# Side-chain swaps in a nanobody designed against Imm1

A phenylalanine near the C-terminus of the immunity protein Imm1 offers a binder an aromatic ring on a loop. It lies beside a set of β-strands whose surface mixes hydrophobic, polar and charged side chains, and a nanobody (VHH) is modelled across both features. All structures and binding effects here are computational predictions, and none comes from experiment.

Target sequence: MVATDSDRTVENPSRTQLHDILADMSFNAPFVIVDRLGGPEPGDYYIQVHLDEDVDPADGHSYIIEFRDGGPDAHFRATTSDDAPWDSVCSPAFDTVVKVVQDWAFQREGWRTALPWEQVRFDS

Starting nanobody: EVQLVESGGGVVQPGGSLRLSCAASGFTSSDLYMSWVRQAPGKGPEWVSSIHLYLGAKLYADSVKGRFTISRDNSKNTLYLQMNSLRPEDTALYYCARDKLAGSWDPLDYSSQGTLVTVSS

Backbone model:
Amino acid sequence: MVATDSDRTVENPSRTQLHDILADMSFNAPFVIVDRLGGPEPGDYYIQVHLDEDVDPADGHSYIIEFRDGGPDAHFRATTSDDAPWDSVCSPAFDTVVKVVQDWAFQREGWRTALPWEQVRFDS
Amino acid sequence: EVQLVESGGGVVQPGGSLRLSCAASGFTSSDLYMSWVRQAPGKGPEWVSSIHLYLGAKLYADSVKGRFTISRDNSKNTLYLQMNSLRPEDTALYYCARDKLAGSWDPLDYSSQGTLVTVSS
Repeated sequence: MVATDSDRTVENPSRTQLHDILADMSFNAPFVIVDRLGGPEPGDYYIQVHLDEDVDPADGHSYIIEFRDGGPDAHFRATTSDDAPWDSVCSPAFDTVVKVVQDWAFQREGWRTALPWEQVRFDS
Repeated sequence: EVQLVESGGGVVQPGGSLRLSCAASGFTSSDLYMSWVRQAPGKGPEWVSSIHLYLGAKLYADSVKGRFTISRDNSKNTLYLQMNSLRPEDTALYYCARDKLAGSWDPLDYSSQGTLVTVSS
């Protein structure tokens, strides 16, 4: 399992390392990708978090999360946000994102119902 | 500044093949996908295909699935679109784009001329 942002790669990250890489997201490093490396095709199983660049950080936290569950037909997206200041130690949206990513990575229950996942359709 | 230069367009008969190229430079840290987008005369833009820049995961619009193949050469920072079994409805200006999300694009982030594909008998 590999966690990646714009600057670094963390092999076999712990729960704390997943928390820390997500906490380090900023406008200069606005995403984290966690790849389970399993499957016949590259990127068959991953979760990624991206800062929602349409939300001013002075107004709160907003995240766009995507995961892929075995192929292009199983691609899902959710958004979660709150109005906590960017540097706040209390962000319910951030806490939700961290728990979702950690539970996904270590195959714990609850992450599939923790966010309002919608299947992404690429139909014409 | 991101710079994207498309090439490889031309005139082909139905059932023919073309390979499009996009030379890319100056990506921002926020880009996670590269995409091919097309615009037919008198129509709005239509997403065609995307590839994840870190994972290599590929996505296709249903209208091109099984006929088009997206690929990338990381050593040359070049995006490709192999187009097979071309149809008249594939006639469009094709351009590459960068994105934070699969299946979306922002024209304000593009510096693109496009490459014209014409499929006619």

Residues are numbered sequentially along each chain, not by an antibody scheme. Each mutant is made from and compared with the baseline, the best design up to that point.

## 1. Y to W at position 54

Swapping Y for W at binder position 54 leaves predicted binding about the same. Both rings rest against target T4, F31 and I33, so the larger indole finds no new partner. Elsewhere, binder A57 gains contact with target R68, while binder K100 loses its salt bridge to target E53. Y54 stays.

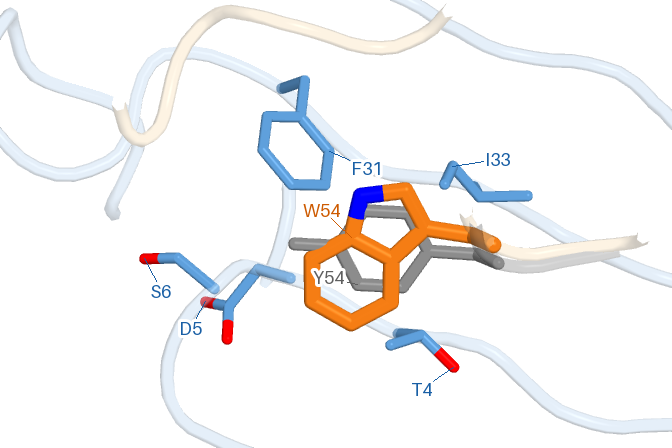
Y to W at position 54, with the old side chain gray, the new one orange, and target residues including T4, F31 and I33 blue. The close-ups each come from a single predicted structure, whose polar contacts are dashed; the description keeps to bonds found in a majority of the models.

## 2. K to S at position 100

The K to S swap at position 100 has little predicted effect on binding. Serine keeps lysine's contact with target H50 but gives up the salt bridge to target E53. That charge pair apparently contributes little, as is common where water competes for the charges. The baseline keeps K100.

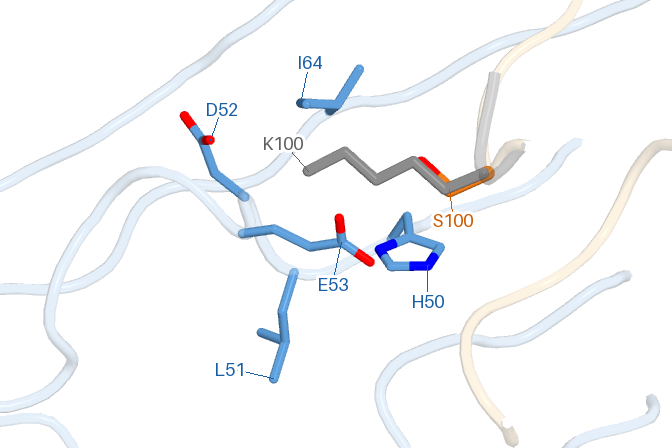
K to S at position 100, near target H50, E53 and I64.

## 3. A to W at position 102

With A changed to W at position 102, binding is predicted to hold steady. Both residues touch target F122 and hydrogen-bond through their backbone to target R77. Tryptophan also reaches target R68 and H75, and binder Y33 gains a hydrogen bond to target Q48, but the salt bridge from binder K65 to target D73 disappears. The added contact brings no net benefit, and A102 remains.

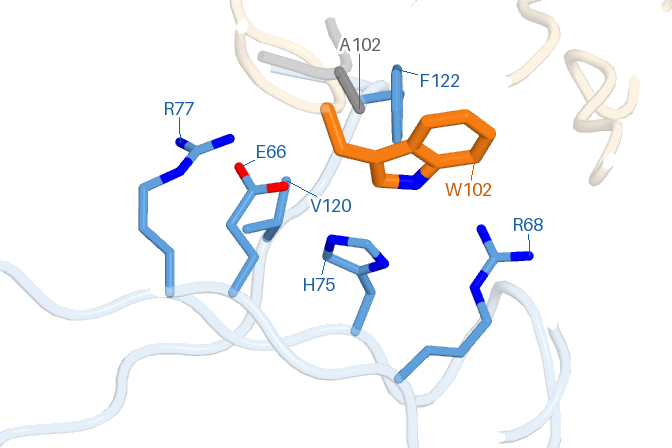
A to W at position 102, among target R68, H75, R77 and F122.

## 4. L to W at position 32

Replacing L with W at position 32 is predicted to weaken binding sharply. Leucine nestles against target F31 and H50, whereas the mutant cannot be placed reliably on the target. The indole may be too large for the space over these strands. The swap is dropped.

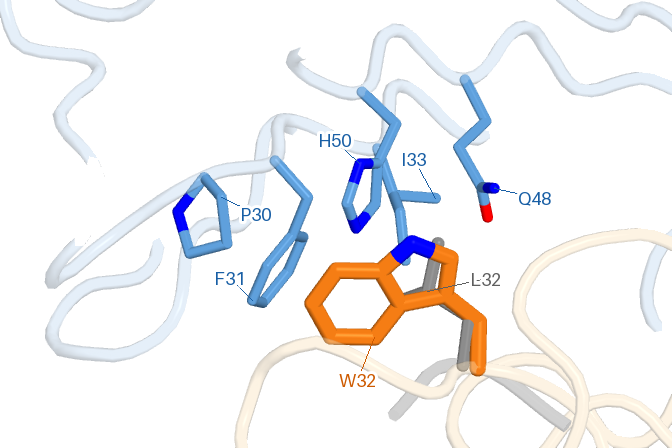
L to W at position 32, with target F31, I33, Q48 and H50.

## 5. L to V at position 101

The L to V mutant at position 101 is predicted to bind about as well as the baseline. Valine preserves leucine's contacts with target I64 and R77 and adds target E66. Either aliphatic side chain seems able to cover this patch, and L101 is retained.

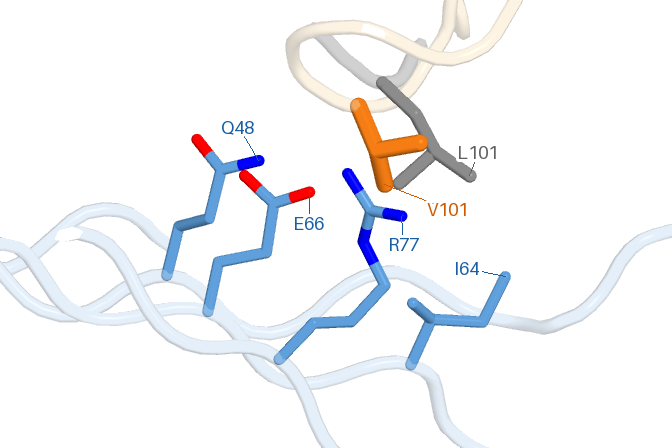
L to V at position 101, beside target I64, E66 and R77.

## 6. L to Y at position 32

Predicted binding weakens greatly when L becomes Y at position 32. Leucine's fit against target F31 and H50 again gives way to an uncertain binding arrangement. Together with the tryptophan result, this suggests that the site accommodates a branched aliphatic group more readily than a large, rigid ring. L32 stays in place.

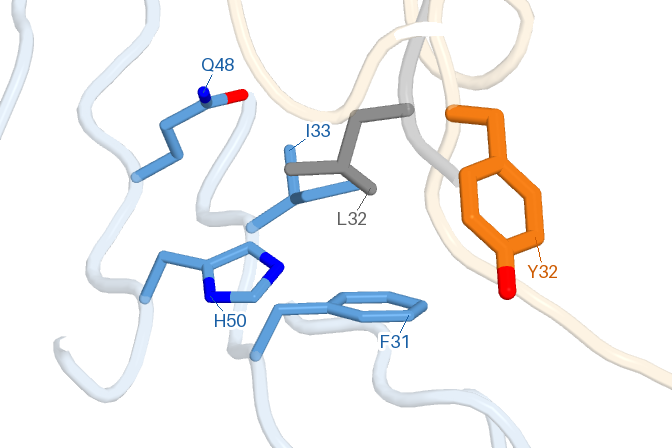
L to Y at position 32, with the mutant laid onto the earlier design's pose beside target F31, I33, Q48 and H50.

## 7. L to V at position 55

Changing L to V at position 55 is predicted to strengthen binding. Valine loses leucine's contact with target I33 but still meets target D35, G43 and Y46, and its backbone now hydrogen-bonds to that of G43. Binder A57 also reaches target R68, and the backbone of binder K100 bonds to target Q48. The shorter side chain probably lets the loop settle closer to the target. This mutant becomes the baseline.

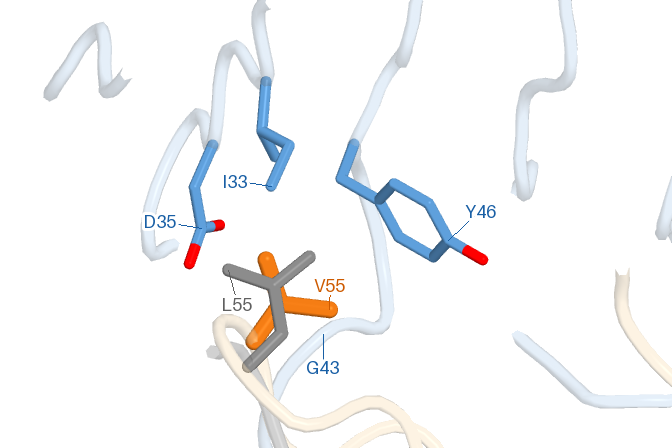
L to V at position 55, with target I33, D35, G43 and Y46.

## 8. Y to F at position 33

Stronger binding is predicted for Y to F at position 33. Tyrosine hydrogen-bonds to target Y46 and E66, while phenylalanine, lacking the hydroxyl, only grazes those residues and target Q48. Target E66 instead gains contact with binder L101 and a hydrogen bond from the backbone of binder A102. Removing the hydroxyl may free the carboxylate for a better-placed partner. F33 is carried forward with V55.

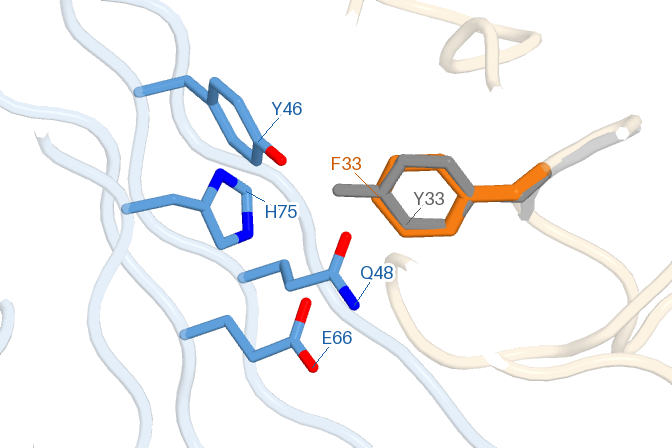
Y to F at position 33, near target Y46, Q48 and E66.

## 9. K to Y at position 58

A swap of K to Y at position 58 is predicted to weaken binding. Either residue bonds to target R68 through its backbone, and in the mutant binder L59 also touches that arginine. These contacts do not explain the loss. The baseline retains K58.

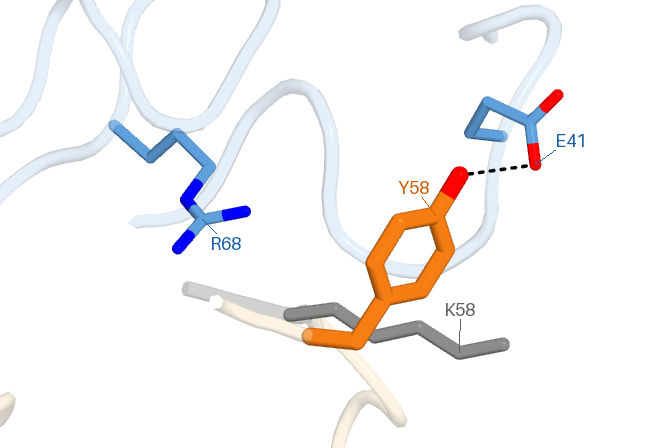
K to Y at position 58, with target E41 and R68.

## 10. L to Q at position 59

At position 59, L to Q strengthens predicted binding. Leucine lies against target H75 and F122. Glutamine gives up the histidine, keeps the phenylalanine and forms a hydrogen bond to target R68, while binder D62 comes into contact with target D123. Glutamine plausibly suits this mixed surface because its methylene groups can lie along a ring while its amide accepts a bond from arginine. Q59 joins the baseline.

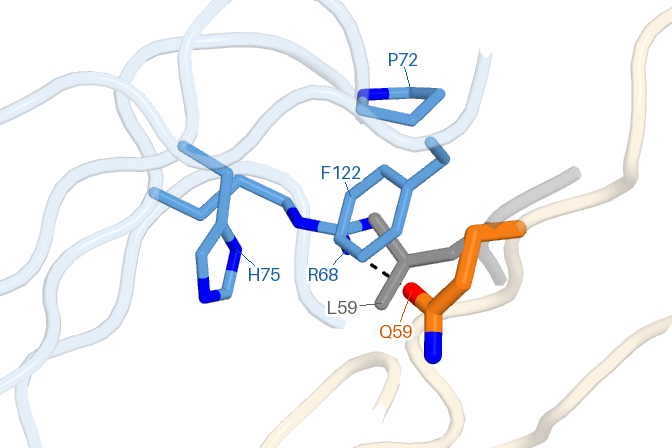
L to Q at position 59, among target R68, P72, H75 and F122.

## 11. Q to F at position 59

Exchanging Q for F at position 59 is predicted to weaken binding severely. The ring touches target R68, H75 and F122 but cannot reproduce glutamine's hydrogen bond to R68, and binder D62 parts from target D123. A new contact from binder L32 to target Q48 and a salt bridge from binder K65 to target D73 do not compensate. Lost polarity and added bulk may both contribute. Q59 is kept.

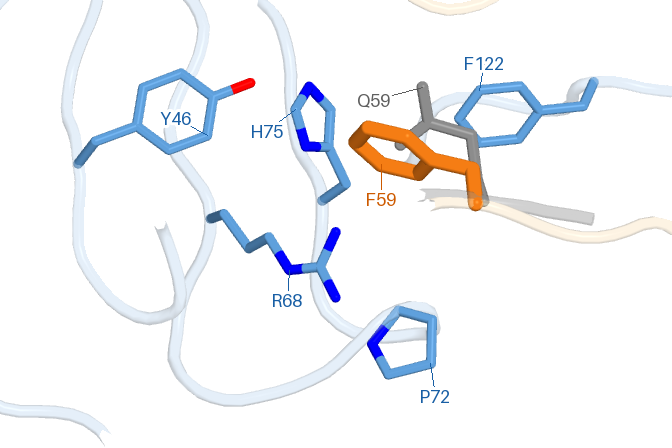
Q to F at position 59, near target R68, H75 and F122.

## 12. F to V at position 33

Predicted binding is essentially unchanged by F to V at position 33. Phenylalanine only brushes target Y46, Q48 and E66, and valine has no consistent target partner. Binder L32 picks up target Q48 as binder L101 loses target E66. The aromatic ring therefore appears dispensable, although F33 remains in the baseline.

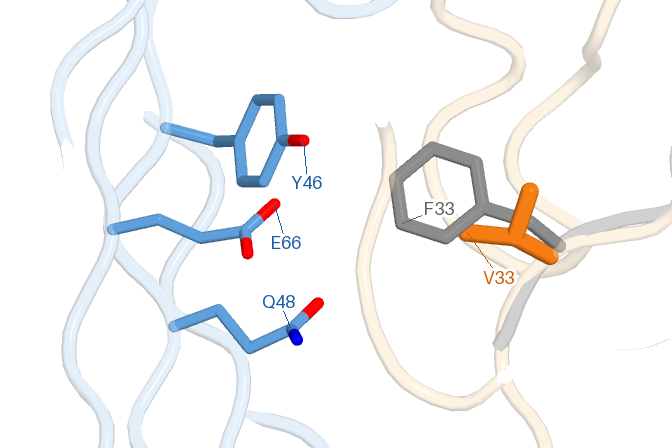
F to V at position 33, with target Y46, Q48 and E66.

## 13. F to K at position 33

For F to K at position 33, the prediction is much weaker binding. Phenylalanine sits at the edge of target Y46, Q48 and E66, but the lysine mutant has no dependable bound structure, despite the nearby glutamate. One possible cause is the cost of removing water from a charge without pairing it well. The swap is not adopted.

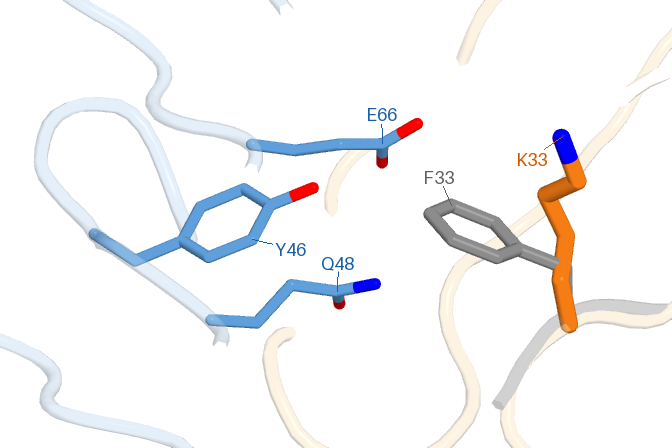
F to K at position 33, with the mutant superimposed on the earlier design's pose near target Y46, Q48 and E66.

## 14. V to Y at position 55

The V to Y swap at position 55 is predicted to weaken binding by a wide margin. Tyrosine keeps the backbone bond to target G43 and the contact with target D35, touches target I33 and hydrogen-bonds to target T4. However, valine's packing against target G43 and Y46 is lost, and binder Q59 now touches target R68 without hydrogen-bonding to it. The large ring may shift how the nanobody sits. V55 stays.

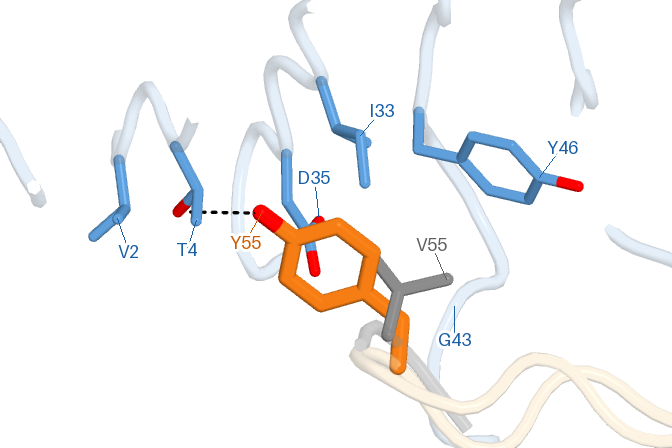
V to Y at position 55, among target T4, I33, D35, G43 and Y46.

## 15. G to D at position 103

Turning G into D at position 103 greatly weakens predicted binding. Glycine makes only glancing contact with target F122, and the mutant's placement on the target is unresolved. Aspartate could crowd that ring, repel target E66 or disfavor a backbone shape open to glycine, and this mutant cannot separate those explanations. G103 is retained.

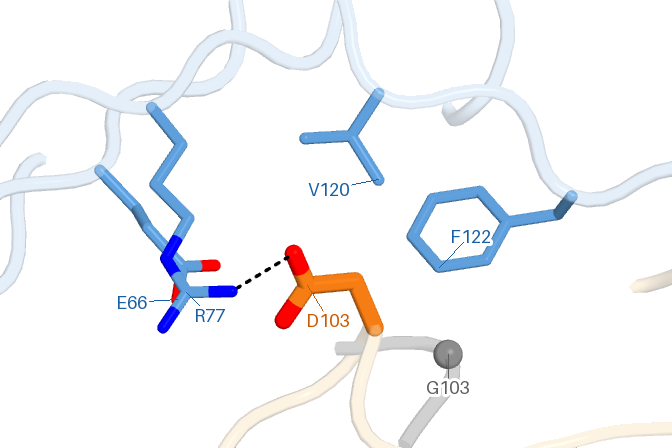
G to D at position 103, near target E66, R77, V120 and F122.

## The final design and what the target favors

The best design is mutant 10, which combines Y to F at position 33, L to V at position 55 and L to Q at position 59. Together these swaps are predicted to strengthen binding greatly over the start, and the interface is modelled with confidence.

Final nanobody: EVQLVESGGGVVQPGGSLRLSCAASGFTSSDLFMSWVRQAPGKGPEWVSSIHLYVGAKQYADSVKGRFTISRDNSKNTLYLQMNSLRPEDTALYYCARDKLAGSWDPLDYSSQGTLVTVSS

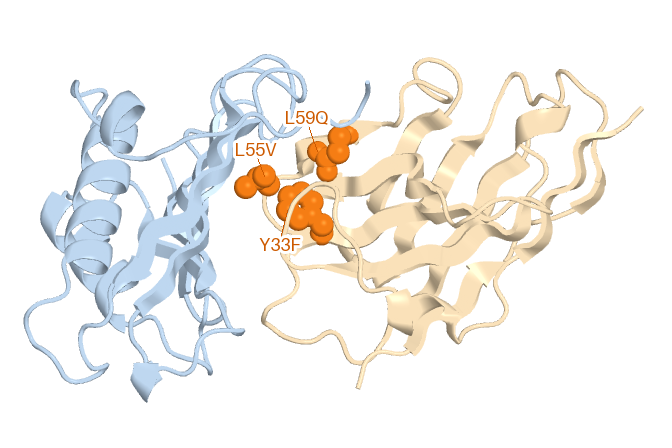
The whole final complex, with the target pale blue, the binder pale orange and the side chains that differ from the start as orange spheres.

The predictions favor a binder that covers the target's strands with closely fitting side chains. Binder L32, H52 and Y54 share the patch formed by target F31, I33, Y46 and H50, while binder W47, Q59 and A102 gather around target F122. Backbone groups at binder positions 30, 55, 58, 100 and 102 supply much of the hydrogen bonding. Binder S30, W47 and H52 are not varied, so their roles rest on modelled contacts alone.

Among the binder residues compared, the predictions prefer leucine at 32, compact valine at 55, and glutamine at 59, where it can bond to target R68. Position 33 does best with a nonpolar side chain, either phenylalanine or valine. Lysine is favored over tyrosine at 58, and glycine over aspartate at 103. Tryptophan at 54 or 102, serine at 100 and valine at 101 are tolerated without clear gain.

The swaps most worth avoiding, by predicted binding, are large aromatics at 32, 55 and 59, lysine at 33 and aspartate at 103. On this surface, suitable size and well-placed polar groups appear to matter more than additional contacts.